Substitutions in a nanobody against a poppy repeat protein

A leucine near the end of the target's last helix stands out in this site: the starting binder surrounds its side chain and also hydrogen bonds to its backbone. The target is the pentacotripeptide-repeat region of a PRORP domain-containing protein from Papaver somniferum, and the binder is a nanobody. All structures and binding outcomes here are computed, not measured.

Target sequence: MEGRGISANIGMYSILICGYCKAGKLEDARKLFNEISSKGLAPDVVTYTTMIDGFLRRKMLSAANKLIIEMEEKGCLPDARTYDTIIKGFFIAKETDKALHYLVKMREKEFVPCDSVVSLLTNELKNL

Starting binder: QVQLQESGGGLVQSGGSLRLSCAASRNDFLPIIAGWYRQAPGNQRELVASIFSSGSTNYVDSVKGRFTISRDIAENTVYLQMNSLNPEDTAVYYCKGLYIIRRRLYGYWGKGTQVTVSS

Backbone model:
Amino acid sequence: MEGRGISANIGMYSILICGYCKAGKLEDARKLFNEISSKGLAPDVVTYTTMIDGFLRRKMLSAANKLIIEMEEKGCLPDARTYDTIIKGFFIAKETDKALHYLVKMREKEFVPCDSVVSLLTNELKNL
Amino acid sequence: QVQLQESGGGLVQSGGSLRLSCAASRNDFLPIIAGWYRQAPGNQRELVASIFSSGSTNYVDSVKGRFTISRDIAENTVYLQMNSLNPEDTAVYYCKGLYIIRRRLYGYWGKGTQVTVSS
Repeated sequence: MEGRGISANIGMYSILICGYCKAGKLEDARKLFNEISSKGLAPDVVTYTTMIDGFLRRKMLSAANKLIIEMEEKGCLPDARTYDTIIKGFFIAKETDKALHYLVKMREKEFVPCDSVVSLLTNELKNL
Repeated sequence: QVQLQESGGGLVQSGGSLRLSCAASRNDFLPIIAGWYRQAPGNQRELVASIFSSGSTNYVDSVKGRFTISRDIAENTVYLQMNSLNPEDTAVYYCKGLYIIRRRLYGYWGKGTQVTVSS
């Protein structure tokens, strides 16, 4: 499979997408993400999470939400990292109701939130 | 609305232990995060320890290793086990819960319980 280049390695796509997102080249990241299906692959949890994180960091909330819905519709189940990414991103974007929606879902799945999500909620405890 | 009631305060000698309890008036509303605060005379109320709904805990440096926050989900009760107490721990202790109701956060305070540590 390695002999087929990028199309044979979903992990490589995730690394490249992450690199483009960090470099502020979100359109290049989108192009790579859209290329995955044309190569006979499907995005995995890591790839979806990376792309969602990229949209949320740029406050492209509608695009992020569409990917979250697509991820669930395609049967790619969000994991703890996915929930942490979504919750943190919506909190930072001041979309508290959306962040709380996913926090309730995370709790229902019995996932443990990461330190940064806990810190955000601890700060809310101090302020309310 | 949730009402919180602290108990377990009192007078204790330096080096002693106390266990504070914070019971909620309702068992059907669980907090997403709960905390213990304390307020010594002339000071501002400060967060001492917190516990997230997942069980994750956080402490201020002055109480690490001496205080333990815990909870009983079935009884909707939050505890603060205070060991190796010293006079600097003398304060009114308050519990606070943060609740998600209809996608909004609400904070509710207890009435407070006095802890006095004699030298």

Numbering runs sequentially along each chain and follows no antibody scheme. That leucine is target L125, contacted by binder I33, Y37, L47, K96 and L98. Nearby, target L100, L103, V104 and L121 offer more nonpolar surface, bordered by D97, H101, R107 and E124. We compare each candidate with the running best, which at first is the starting binder.

When introduced into this binder, I32->S is predicted to impair binding. In CDR1, I32 rests against target L103 and R107, whereas the serine variant has no reliable pose. A small polar side chain presumably covers less of the leucine and of the arginine's hydrocarbon stem.

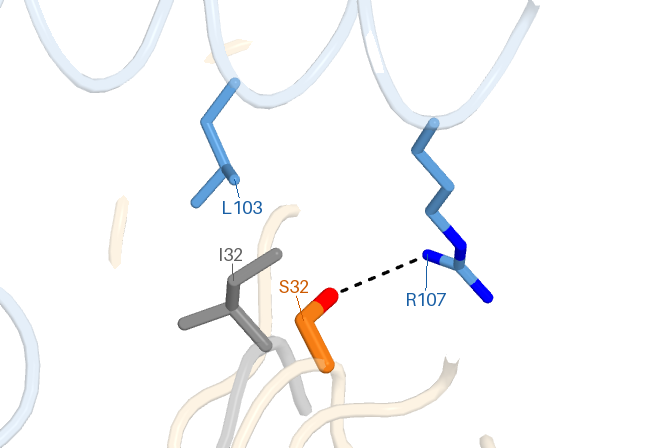
I32->S beside target L103 and R107, with the old side chain gray, the new one orange and target residues blue. Each close-up shows one of several predicted models, with close polar atoms joined by dashes; the text follows the consensus of the predictions, so the two can differ.

For the I32->D/F52->W variant, we'd expect binding to be weaker than the running best's. Binder F52, in CDR2, lies against target L103, P113 and L121, and neither new residue can be placed with confidence. Aspartate brings charge close to a leucine and tryptophan needs extra room, but we cannot separate their effects.

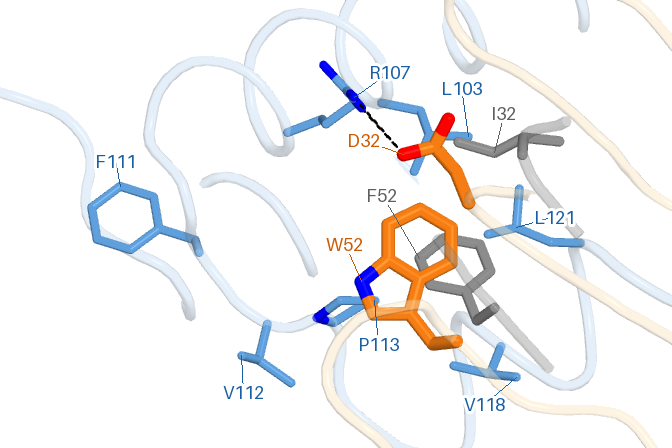
I32->D/F52->W with target residues including L103, R107, P113 and L121.

Let's talk about I33->N. It is predicted to hurt binding. The CDR1 isoleucine touches target T122 and L125, and with asparagine the pose becomes uncertain. An amide is similar in size but seeks hydrogen bonds, which the L125 side chain cannot supply.

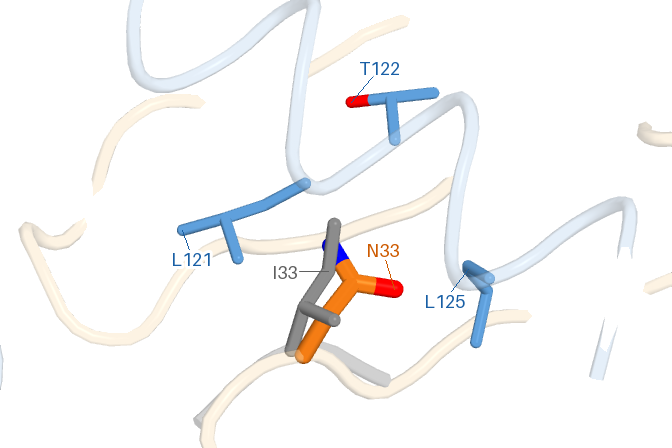
I33->N overlaid on the earlier design's pose, with target L121, T122 and L125.

As for R103->K, the binder ends up binding worse in the prediction. Binder R103, in CDR3, lies along target D97 and H101 and hydrogen bonds to the histidine. The lysine variant has no dependable placement. Since the positive charge is preserved, the reach and flat hydrogen-bonding head of arginine may be what matter.

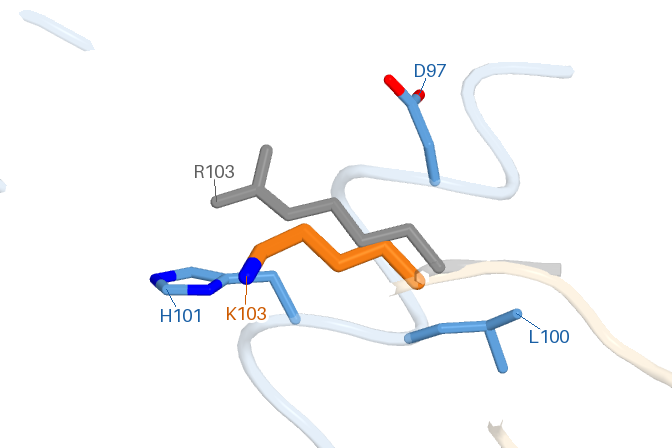
R103->K near target D97, L100 and H101.

Following I32->P, this binder is expected to bind more weakly. The contacts with target L103 and R107 give way to an unsettled pose. Proline is nonpolar, but its ring folds back onto the backbone, so it may both fall short of the target and distort CDR1.

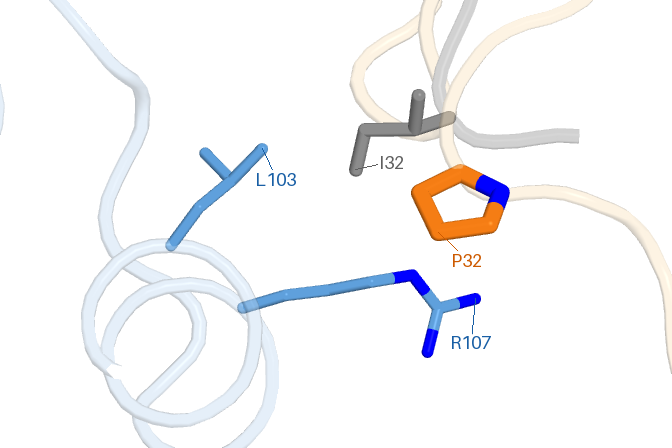
I32->P alongside target L103 and R107.

The I32->N/R103->Y variant's predicted affinity sinks below the running best's. Two contact sites change together, one at target L103 and R107 and the other at D97 and H101, and no clear pose emerges. Asparagine reduces nonpolar surface, while tyrosine removes a positive charge beside an aspartate. Either could account for the loss.

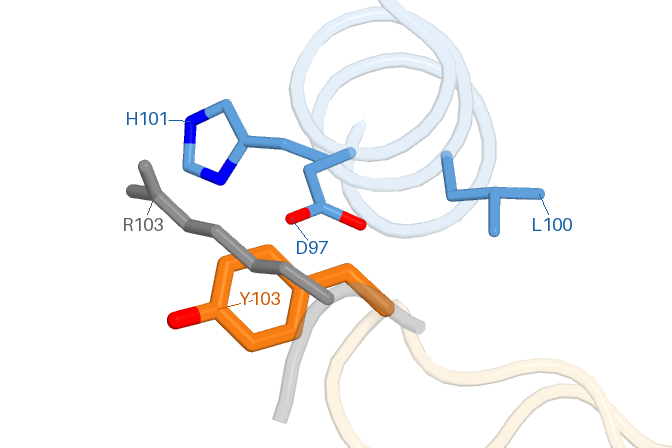
The R103->Y substitution with target D97, L100 and H101.

When introduced together, S56->W/L105->F impair predicted binding. Binder S56, in CDR2, only grazes target V112, while L105, in CDR3, sits among target L100, E124 and L128. The variant's position on the target is uncertain. Both substitutions add rigid rings, so crowding is plausible, though we cannot say where.

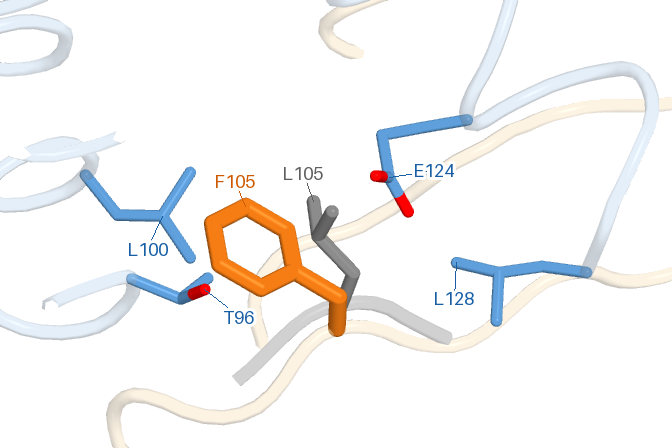
L105->F laid onto the earlier design's pose, near target L100, E124 and L128.

For the G35->T/S56->D variant, we'd again expect weaker binding than the running best's. Binder G35, at the end of CDR1, just brushes target L125, as S56 does V112, and the variant yields no trustworthy pose. Threonine adds a branch where there was no side chain, and aspartate puts charge near a valine. Such faint original contacts do not tell us which matters.

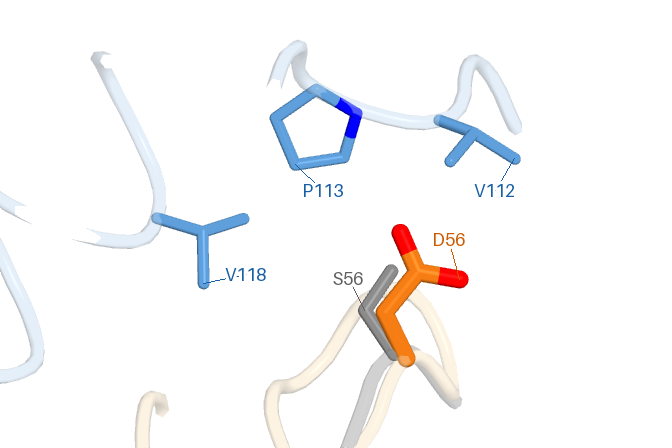
S56->D superimposed on the earlier pose, with target V112, P113 and V118.

Let's talk about F52->N. The prediction is that it hurts binding. The ring's contacts with target L103, P113 and L121 are replaced by no arrangement we can trust. An amide may sit poorly against these nonpolar residues in this binder, but that does not establish that the position needs a ring.

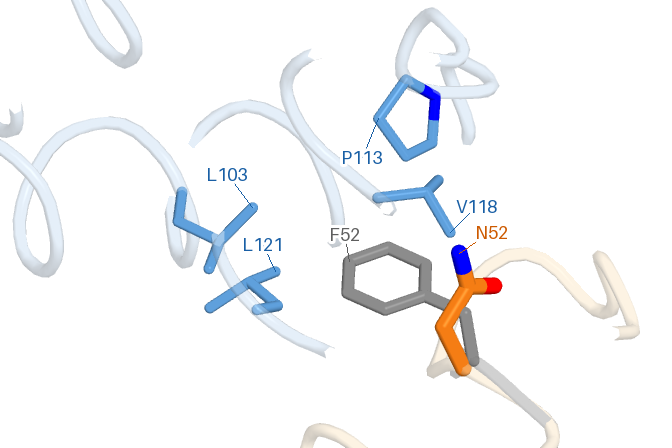
F52->N placed on the earlier pose, among target L103, P113, V118 and L121.

As for S54->R, the modelled binder ends up binding worse. This CDR2 serine touches V112 in a target loop, and the arginine variant is not placed reliably. A long, charged side chain may be hard to accommodate so close to that loop.

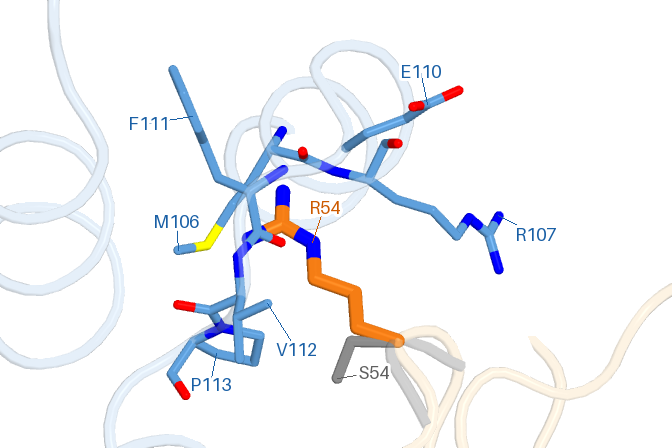
S54->R overlaid on the earlier pose, with target residues including R107, E110 and V112.

Following S54->G, this binder is predicted to bind more strongly. Glycine gives up the contact with target V112 and forms no steady one in its place, so the contacts do not explain the gain. With arginine faring worse, we might infer that CDR2 benefits from clearance or backbone freedom here. This candidate becomes the running best, and G54 is carried forward.

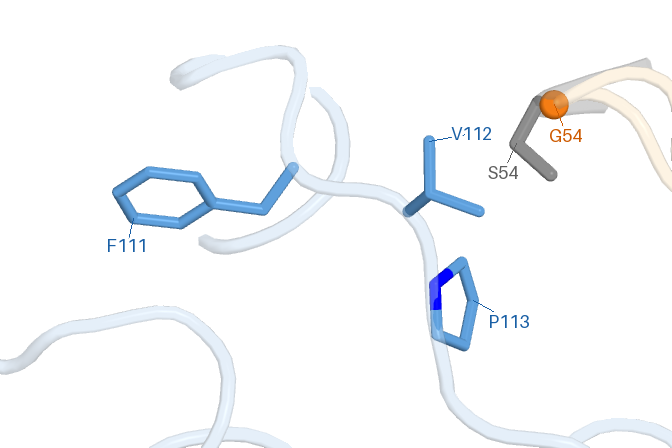
S54->G next to target F111, V112 and P113.

The L30->R variant's computed affinity stays about level with the running best's. Leucine and arginine alike make only glancing contact with target R107, so this CDR1 side chain probably contributes little either way. The running best keeps L30.

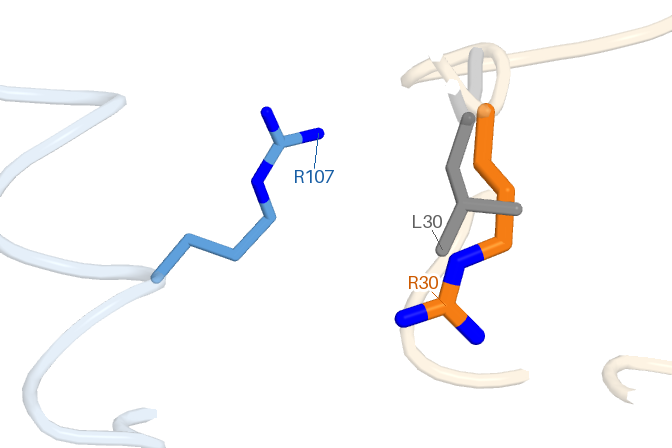
L30->R in the vicinity of target R107.

When introduced into this binder, G35->Y is predicted to impair binding severely. Glycine lies at the edge of contact with target L125, and with tyrosine there is no credible pose. A light contact need not mean spare room: the missing side chain may be what leaves space for L125.

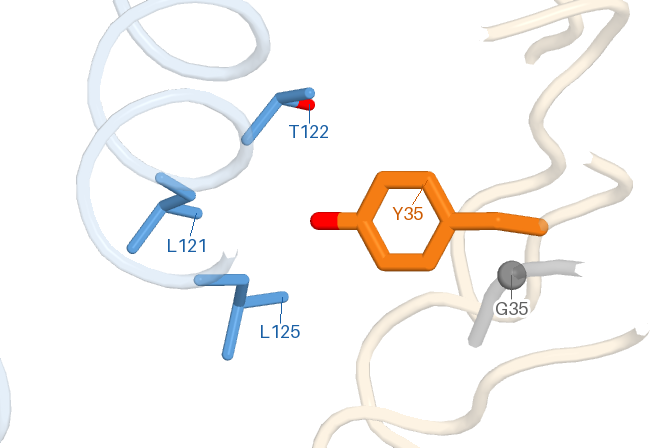
G35->Y with target L121, T122 and L125.

For the G35->S/L105->E variant, we'd expect binding to be weaker than the running best's. The pose is again in doubt. Serine may intrude near target L125, while glutamate replaces a leucine that touched target L100, E124 and L128, setting acid beside acid. Both are plausible costs, and neither is tested alone.

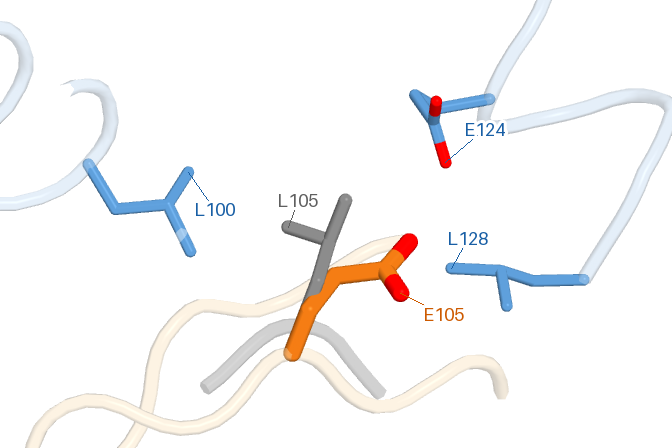
L105->E laid onto the earlier pose, beside target L100, E124 and L128.

Let's talk about L30->R/I32->Y. The pair is predicted to help binding. Y32 retains the isoleucine's contacts with target L103 and R107, extends to V104 and hydrogen bonds to R107. Binder R30 now makes a backbone hydrogen bond with R107, although it also brings like charges close. Elsewhere, binder K96 gains side-chain contact with target L128, and binder L98 with L121.

Because L30->R alone changed little, tyrosine is the likelier source of the gain, though it may depend on its partner. A broad ring with a hydroxyl suits a surface shared by nonpolar residues and an arginine, which also fits the poorer predictions for smaller residues here. Both substitutions join G54 in the running best.

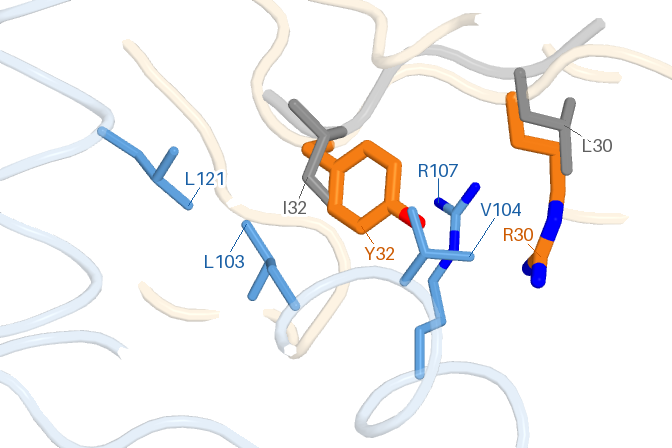
L30->R/I32->Y with target L103, V104, R107 and L121.

As for F52->S, the binder ends up binding far better in the prediction. In the running best, F52 touches target P113, V118 and L121. Serine keeps only V118, and binder I33 loses contact with target T122, so the contacts alone do not explain so large a gain. Perhaps a small residue lets the binder settle more comfortably now that Y32 is present. Asparagine was tried before positions 30, 32 and 54 changed, so either the side chain or its surroundings could explain the contrast. S52 is carried into the running best.

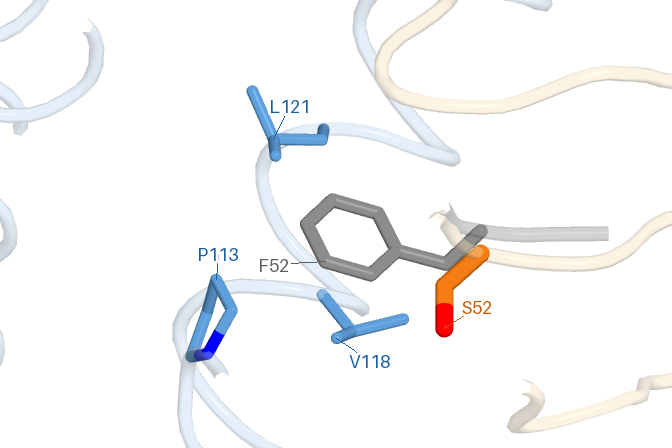
F52->S facing target P113, V118 and L121.

Following I33->L, this binder is expected to bind more weakly. Leucine keeps the contacts with target L121 and L125 and adds T122, and binder S56 gains a hydrogen bond to target D115. However, binder L98 loses touch with target E124. Moving the side chain's branch point may shift the fit unfavorably, so shape seems to matter here as well as nonpolar character. The running best retains I33.

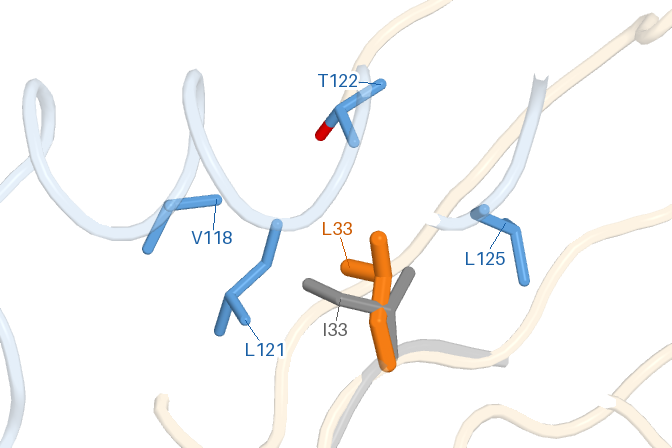
I33->L among target V118, L121, T122 and L125.

The L98->T variant's predicted affinity sinks far below the running best's. In CDR3, L98 spans target L121, E124 and L125, while the shorter, more polar threonine reaches only L125. The changes spread: binder I33 loses L125, framework Y37 loses its hydrogen bond to the L125 backbone, and framework L47 loses target K126. New contacts from binder Y32 to L121 and I33 to T122, and a hydrogen bond from binder S56 to D115, apparently do not compensate. L98 probably helps seat this helix against its neighbors in the binder, and it stays.

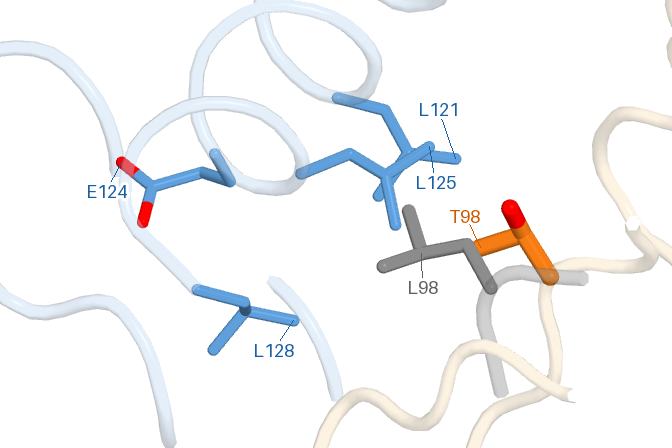
L98->T beside target L121, E124, L125 and L128.

The best design overall carries L30->R/I32->Y/F52->S/S54->G. It is predicted to bind far better than the starting binder, with a confidently modelled interface.

Final binder: QVQLQESGGGLVQSGGSLRLSCAASRNDFRPYIAGWYRQAPGNQRELVASISSGGSTNYVDSVKGRFTISRDIAENTVYLQMNSLNPEDTAVYYCKGLYIIRRRLYGYWGKGTQVTVSS

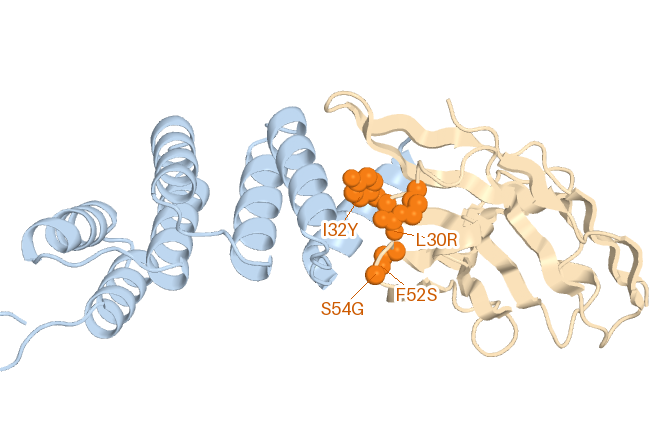
The final complex, with the target pale blue, the binder pale orange and side chains that differ from the start as orange spheres.

What does this target want from a binder? Around target L121 and L125, the predictions favor well-fitted aliphatic side chains, isoleucine at binder 33 and leucine at 98, with glycine leaving room at 35. Binder Y37 hydrogen bonds to the backbone of target L125, and K96 to that of L125 and L128, while binder I100 and L105 cover the surface around target L100. Of these four, only L105 was varied, and never alone.

At target L103 and R107, the predictions favor a large side chain at binder 32, with tyrosine the best seen, in company with R30. Its hydrogen bond to R107 is absent from the final model, where R30 and P31 make backbone hydrogen bonds with that residue. Facing target D97 and H101, arginine is preferred at binder 103. In CDR2, they favor glycine at 54 and, with the other retained substitutions present, serine at 52.

The predictions argue against small residues at binder 32, short polar ones at 33 and 98, and bulk at 35 and 54. They also caution against assuming that a conservative swap is harmless, or that an added contact is an improvement.